Mutating an antibody against a Streptomyces helicase-like protein

The target is a putative helicase-like protein from Streptomyces, possibly a single domain of it. The site spans helical stretches and neighbouring loops, and the binder is an antibody Fv.

Target sequence: MEQSAAVPAGVPGLAKMTAFERGIAALAQYTTREGHAKVPRKHEENLHPAGGGDPVMVRLGVWLSNTKSRRTKLTSEQVTTLAGPGLDWA

Starting design: VH: EVQLLESGGDLIQPGGSLRLSCAASGVTLSDYWMSWVRQAPGKGLEWVSIIYTDGSTNYADSVKGRFTISRDNSKNTLYLQMHSLRAEDTAVYYCARVMVLGILDVWGKGTTVTVSS VL: DIVMTQSPSFLSASVGDRVTITCRASQGISIGLAWYQQKPGKAPKLLIQAAYVLQSGVPSRFSGSGSGTEFTLTISSLQPEDFATYYCQQTLRLPRTFGQGTKVEIK

Computed backbone of the complex, before any changes:
Amino acid sequence: MEQSAAVPAGVPGLAKMTAFERGIAALAQYTTREGHAKVPRKHEENLHPAGGGDPVMVRLGVWLSNTKSRRTKLTSEQVTTLAGPGLDWA
Amino acid sequence: EVQLLESGGDLIQPGGSLRLSCAASGVTLSDYWMSWVRQAPGKGLEWVSIIYTDGSTNYADSVKGRFTISRDNSKNTLYLQMHSLRAEDTAVYYCARVMVLGILDVWGKGTTVTVSS
Amino acid sequence: DIVMTQSPSFLSASVGDRVTITCRASQGISIGLAWYQQKPGKAPKLLIQAAYVLQSGVPSRFSGSGSGTEFTLTISSLQPEDFATYYCQQTLRLPRTFGQGTKVEIK
Repeated sequence: MEQSAAVPAGVPGLAKMTAFERGIAALAQYTTREGHAKVPRKHEENLHPAGGGDPVMVRLGVWLSNTKSRRTKLTSEQVTTLAGPGLDWA
Repeated sequence: EVQLLESGGDLIQPGGSLRLSCAASGVTLSDYWMSWVRQAPGKGLEWVSIIYTDGSTNYADSVKGRFTISRDNSKNTLYLQMHSLRAEDTAVYYCARVMVLGILDVWGKGTTVTVSS
Repeated sequence: DIVMTQSPSFLSASVGDRVTITCRASQGISIGLAWYQQKPGKAPKLLIQAAYVLQSGVPSRFSGSGSGTEFTLTISSLQPEDFATYYCQQTLRLPRTFGQGTKVEIK
């Protein structure tokens, strides 16, 4: 492993993110890596804080399921942010 | 590999009509939201229209009532029907795939529409 | 509509320079921001979504940060292939609007 890589920059301001923002960040990481939004129910996604520190694990599959079941409590902006192929529930 | 290829751009007089096409390969268009985005010469990007997986549509105010987005699933092709064209519609028109969280992850090469007397 | 304003509009830089481009939203957009690169005669290419998440195949010299109304795209050591125009896009509300662009040219 000669280069490795530069370690990718972590998530800025992770400690101050709301649970919804952490869900969005985790979904963005997943969809970027996988090319789709079909997240398995048991999938867990790690968010790494900028500047180091322990990662924050998001139970992304469970979070998406719970968010879908509670979608009437989301603001219209939150619904618009999540809406897309594979998440067409608003 | 997903590829999008636009065609149908032309030189046309104000008031004219034109239909743009976007042929897709490597992807089934009906599984995704699709958009048209345009770029006037020397200018930035402007969203034009979107078609959702359920077939519903939305448009920028500047084109509402004049442009119609549609798709033909049997041909895996997206369309933009343009009527009452104006000089300010002159642009390169791109089709793009819309992914979850609203990003445009695949773009076509663009097709040029010039509206001039 | 949410207005996205980029700064600077034009930047002249040399290979190896650190380049920072700023994008400001007229309203808070949380982390709902994407960055695109466009080379002359080509379509835009998605670089970053959710303010910080690099797309596959994007070199690690690109990074993004910010939340709320202020966002940055940084290129840590500019390479010849990075001379392009860069656009931010807010992804929170419809219509999903773009910044006016930042053209990065060789000095």

H: and L: mark heavy- and light-chain residues, numbered sequentially along each chain; target residues have no prefix. All structures here, and all gains, losses and ties in binding, are computed rather than measured.

1. What do H:W33F/H:G102Q, in CDR-H1 and CDR-H3, do to the starting design? Result: The mutant is predicted to bind more tightly and becomes the best design so far. H:F33 keeps A83 and G84 but releases P85. Where glycine had no steady contact, H:Q102 rests against T80 and hydrogen-bonds to the T80 and A83 backbone, while H:Q102's gain coincides with L:R96 losing its bond to T80. The new bonds plausibly help, though neither mutation is tested alone.

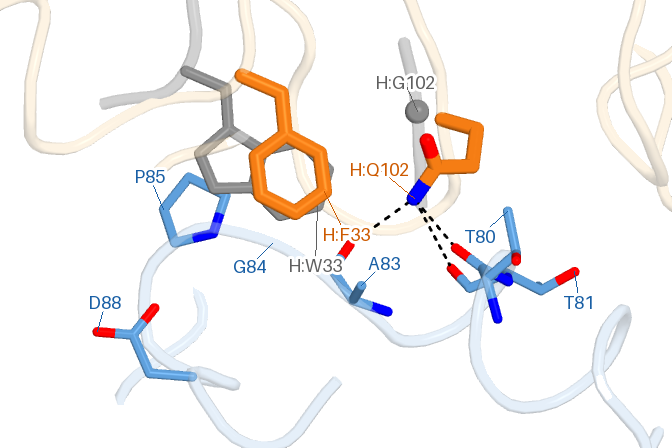
H:W33F/H:G102Q near T80 and A83–P85, with old side chains gray, new ones orange and target residues blue. In every panel, a dashed line is a polar contact in that particular model; a bond that most other predictions lack is treated as absent in the text.

2. How does L:L54I/L:S56K, in CDR-L2, fare? Result: Computed binding goes up, and both mutations are carried forward. Position L:54 only grazes T32 either way. L:S56 bonded to the T32 backbone, whereas the longer lysine bonds to the R33 backbone and lies along that residue, making it the likelier contributor.

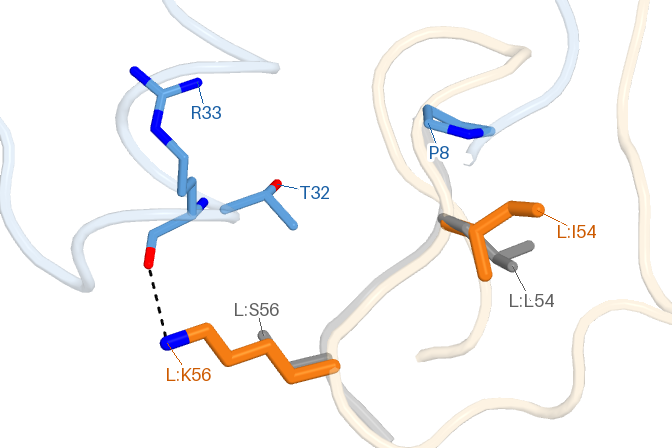
L:L54I/L:S56K beside T32 and R33.

3. What follows from H:Y32H/L:Y52W, in CDR-H1 and CDR-L2? Result: The pair is predicted to weaken binding and is dropped. Histidine keeps tyrosine's contact with P85. L:W52 still meets V11, P12 and A25 but loses Q29, hydrogen bond included, which may account for part of the cost.

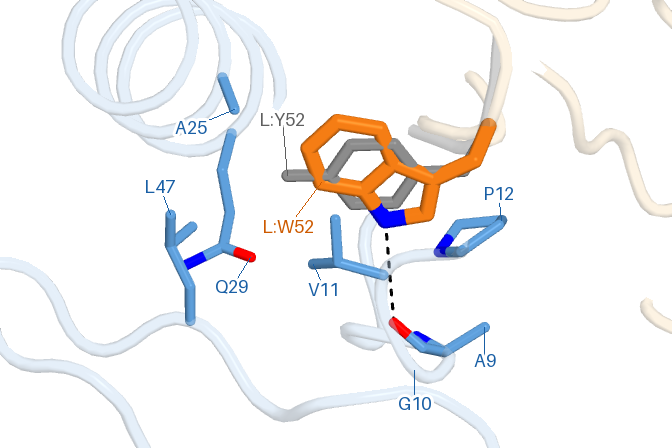
L:Y52W among V11, P12, A25 and Q29.

4. What happens with L:Y52F/L:K56S in CDR-L2? Result: Computed binding is about the same, so the best design so far stands. Lacking the hydroxyl, L:F52 gives up Q29 but reaches M17, and serine returns from R33 to the T32 backbone. The added nonpolar contact may offset the losses.

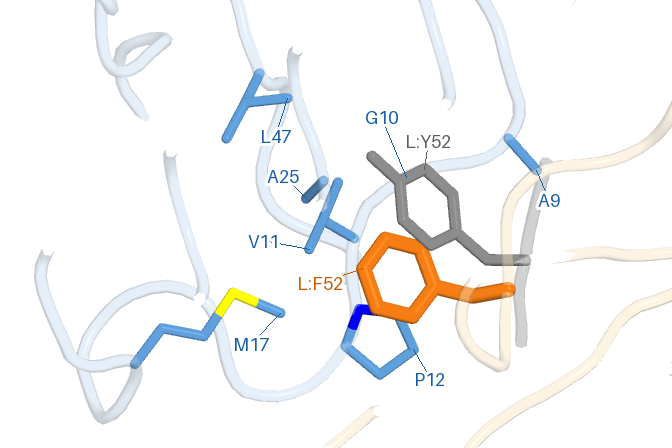
L:Y52F near V11, P12, M17 and A25.

5. And L:Y52F/L:V53T, at adjacent CDR-L2 positions? Result: Binding is predicted to stay much the same, and neither mutation is kept. Phenylalanine again trades Q29 for M17. Threonine, shaped like valine, retains A28 and T32 but also lets go of Q29, which seems dispensable in this setting.

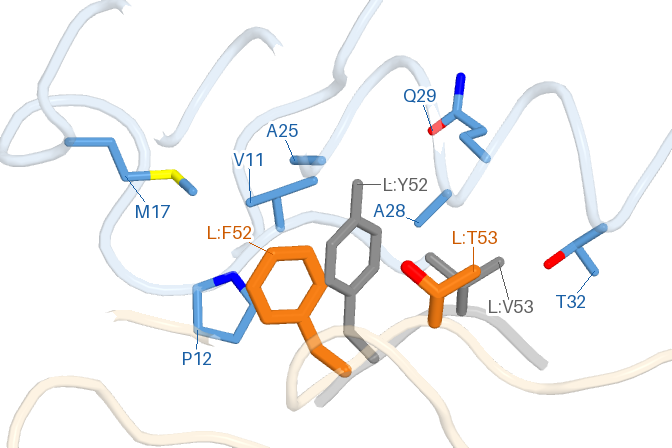
L:Y52F/L:V53T with M17, A25, A28, Q29 and T32.

6. What does H:F33L do in CDR-H1? Result: It is predicted to improve binding, giving a new best design so far. Leucine touches A83 and G84 just as phenylalanine did. The gains are nearby: H:Y52 now meets A83, and H:M99 and H:V100 meet P85. Removing the ring probably lets these neighbours settle against the target loop.

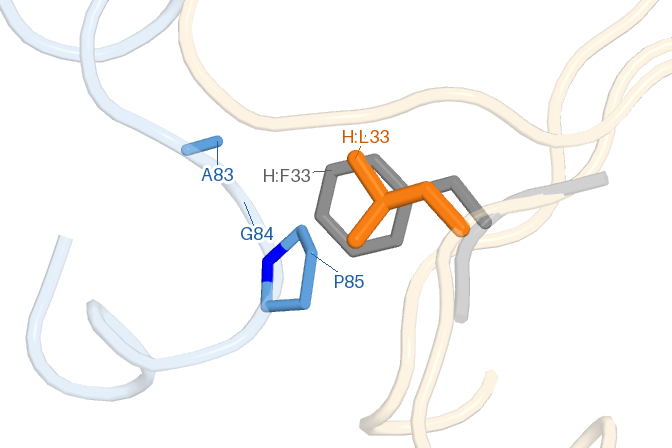
H:F33L against A83, G84 and P85.

7. How does H:V100I/L:Y52R, in CDR-H3 and CDR-L2, compare? Result: Computed binding goes down sharply, and the pair is discarded. H:I100 gains L27 but loses A37 and P85. Tyrosine by now covers A9–P12, A25 and Q29, of which arginine keeps only V11 and P12. A charge seems ill suited to this largely nonpolar patch, but either mutation could be responsible.

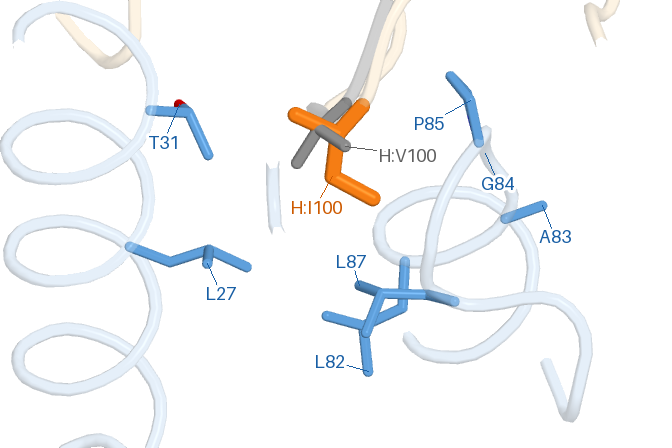
H:V100I amid L27, T31, G84, P85 and L87.

8. What does L:Y52F/L:K56S do now that H:L33 is in place? Result: This time it is predicted to impair binding, and it is not kept. Serine again swaps R33 for T32, and phenylalanine gains M17 while giving up A9, G10 and Q29. H:L33 and H:Y52 also lose A83, and H:M99 loses P85. The pair that was neutral in mutant 4 apparently has more to disturb here.

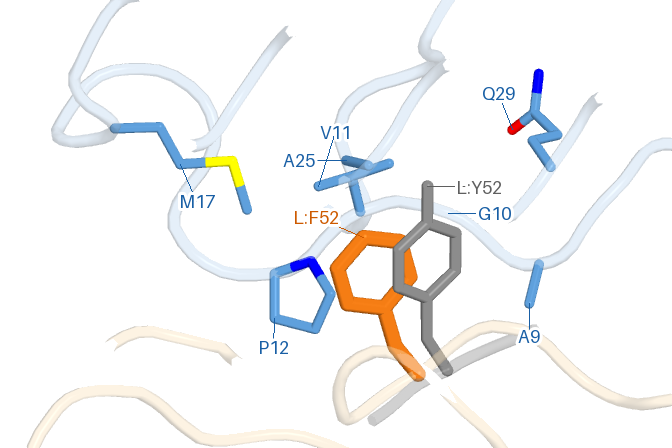
L:Y52F beside A9–P12, M17 and Q29.

9. What about H:L33W/H:V100I, in CDR-H1 and CDR-H3? Result: This mutant is predicted to bind far more weakly and is set aside. Tryptophan regains P85, but H:I100 and H:M99 lose it, H:Y52 loses A83, and H:Q102 loses T81. Extra bulk may crowd neighbours off the loop, though the two mutations cannot be separated.

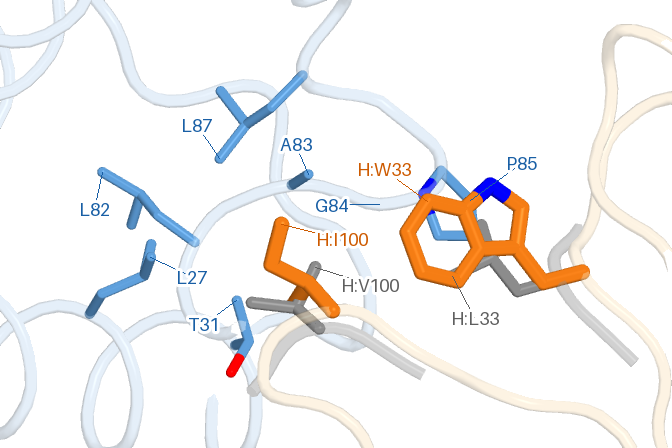
H:L33W/H:V100I around T31, A83–P85 and L87.

10. What is the effect of L:Y52E alone, in CDR-L2? Result: It is predicted to weaken binding greatly, so tyrosine stays. Glutamate keeps V11 and P12 and bonds to the G13 backbone, but abandons A9, G10, A25 and Q29. The new bond seems poor compensation for replacing a broad ring with a charge on a nonpolar surface.

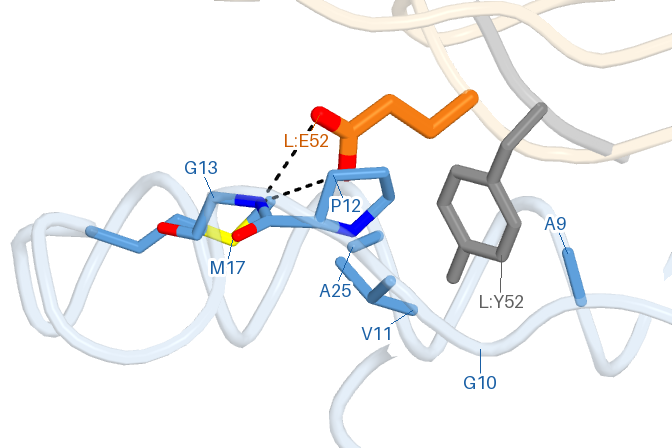
L:Y52E near A9–G13 and A25.

11. How does H:L101F, in CDR-H3, perform? Result: Computed binding goes down, and leucine is retained. Phenylalanine keeps I24, L27 and A28 and adds T81, including a hydrogen bond between backbones. However, H:V100 loses T31 and P85, and H:Y52 loses A83, suggesting that the ring fits at its neighbours' expense.

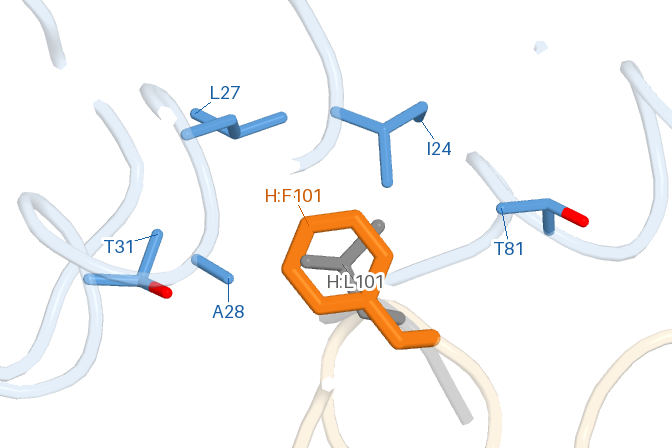
H:L101F among I24, L27, A28 and T81.

12. What comes of H:L33V/H:L101Y, in CDR-H1 and CDR-H3? Result: The pair is predicted to impair binding severely and goes no further. The shorter H:V33 holds A83 but not G84. H:Y101 makes the contacts phenylalanine did, plus a bond to the A28 backbone, while H:V100 loses T31, G84 and P85. A ring may again displace its neighbour, and valine may be too small.

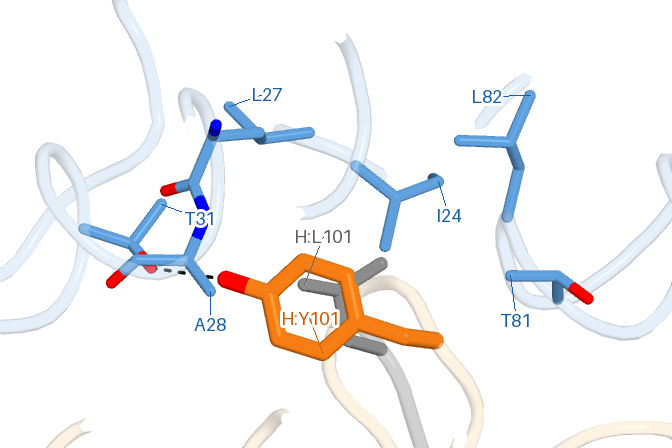
H:L101Y with I24, L27, A28, T31 and T81.

13. Does L:R93K, in CDR-L3, make a difference? Result: Computed binding is essentially unchanged, and arginine stays. Lysine preserves the contact and salt bridge with E77, although L:L92 loses its backbone bond to T81. Either positive side chain appears to serve.

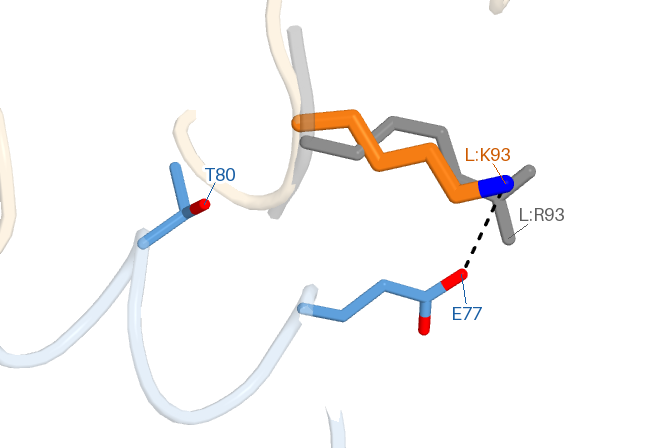
L:R93K near E77 and T80.

14. What does H:L101N do in CDR-H3? Result: The mutant is predicted to bind more weakly and is not adopted. Asparagine forms a backbone bond with T81 but leaves I24, L27 and A28, and H:V100 loses P85. A small polar side chain probably cannot stand in for leucine on this hydrophobic helix face.

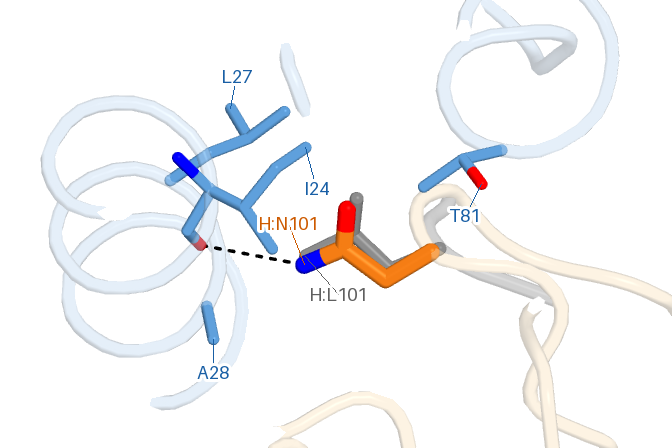
H:L101N facing I24, L27, A28 and T81.

15. How does L:Y52W/L:L92H, in CDR-L2 and CDR-L3, turn out? Result: Computed binding goes down, leaving the best design so far unchanged. Tryptophan bonds to the A9 backbone but loses G10 and Q29. L:H92 still touches E77, without leucine's backbone bond to T81. Mutant 13 loses that bond at little cost, so tryptophan is the likelier cause, though it is not isolated.

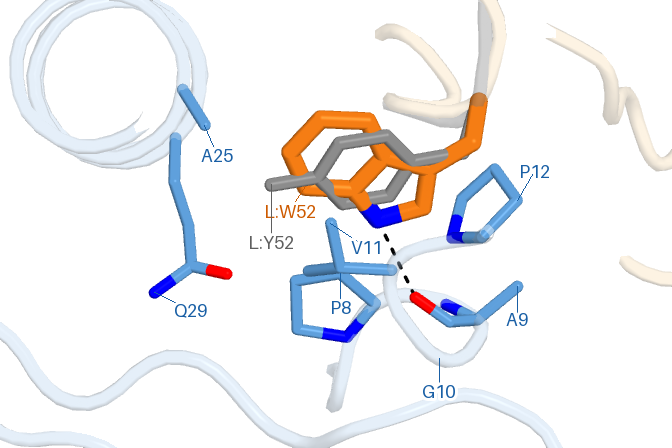
L:Y52W alongside A9–P12, A25 and Q29.

16. What do L:T91S/L:L92M do in CDR-L3? Result: They are predicted to weaken binding and are left out. Threonine only brushed T81, and serine brushes T80 and T81. Methionine keeps E77 but loses the backbone bond to T81, while H:L101 gains one and L:Y52 loses G10. These small shifts do not clearly explain the decline.

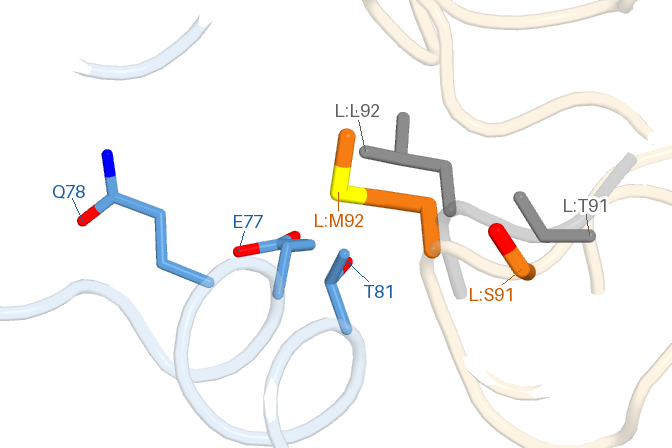
L:T91S/L:L92M near E77, Q78 and T81.

The best design overall is mutant 6, which differs from the start by H:W33L/H:G102Q/L:L54I/L:S56K and is predicted to bind far more tightly, with a confidently modelled interface.

Final design: VH: EVQLLESGGDLIQPGGSLRLSCAASGVTLSDYLMSWVRQAPGKGLEWVSIIYTDGSTNYADSVKGRFTISRDNSKNTLYLQMHSLRAEDTAVYYCARVMVLQILDVWGKGTTVTVSS VL: DIVMTQSPSFLSASVGDRVTITCRASQGISIGLAWYQQKPGKAPKLLIQAAYVIQKGVPSRFSGSGSGTEFTLTISSLQPEDFATYYCQQTLRLPRTFGQGTKVEIK

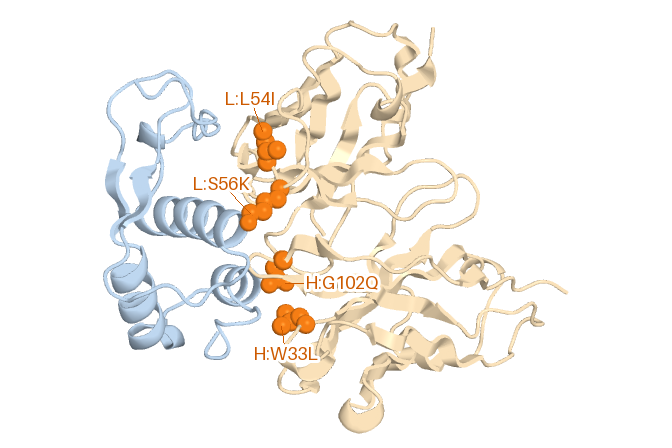
The final complex, with the target pale blue, the binder pale orange and side chains that differ from the start as orange spheres.

For this target, the predictions favor mid-sized aliphatic side chains at the centre: leucine at H:33 against A83 and G84, valine at H:100 between T31 and the G84–L87 loop, and leucine at H:101 on I24, L27 and A28. They favor tyrosine at L:52, spanning A9–P12, A25 and Q29, with phenylalanine tolerated only in the earlier background.

Around this core, the favored design reaches the target backbone with glutamine at H:102 and lysine at L:56, each introduced with a partner mutation, and offers E77 a positive charge from L:93. It also retains hydrogen bonds from L:S30 to E21 and from L:Q49 and L:Q55 to T32, which no mutant tests.

The predictions argue against charge at L:52, rings or asparagine at H:101, and rings at H:33. Isoleucine at H:100, tryptophan at L:52 and replacements for L:L92 are also suspect, though seen only in pairs. An added hydrogen bond is not expected to help if it costs the close nonpolar fit around it.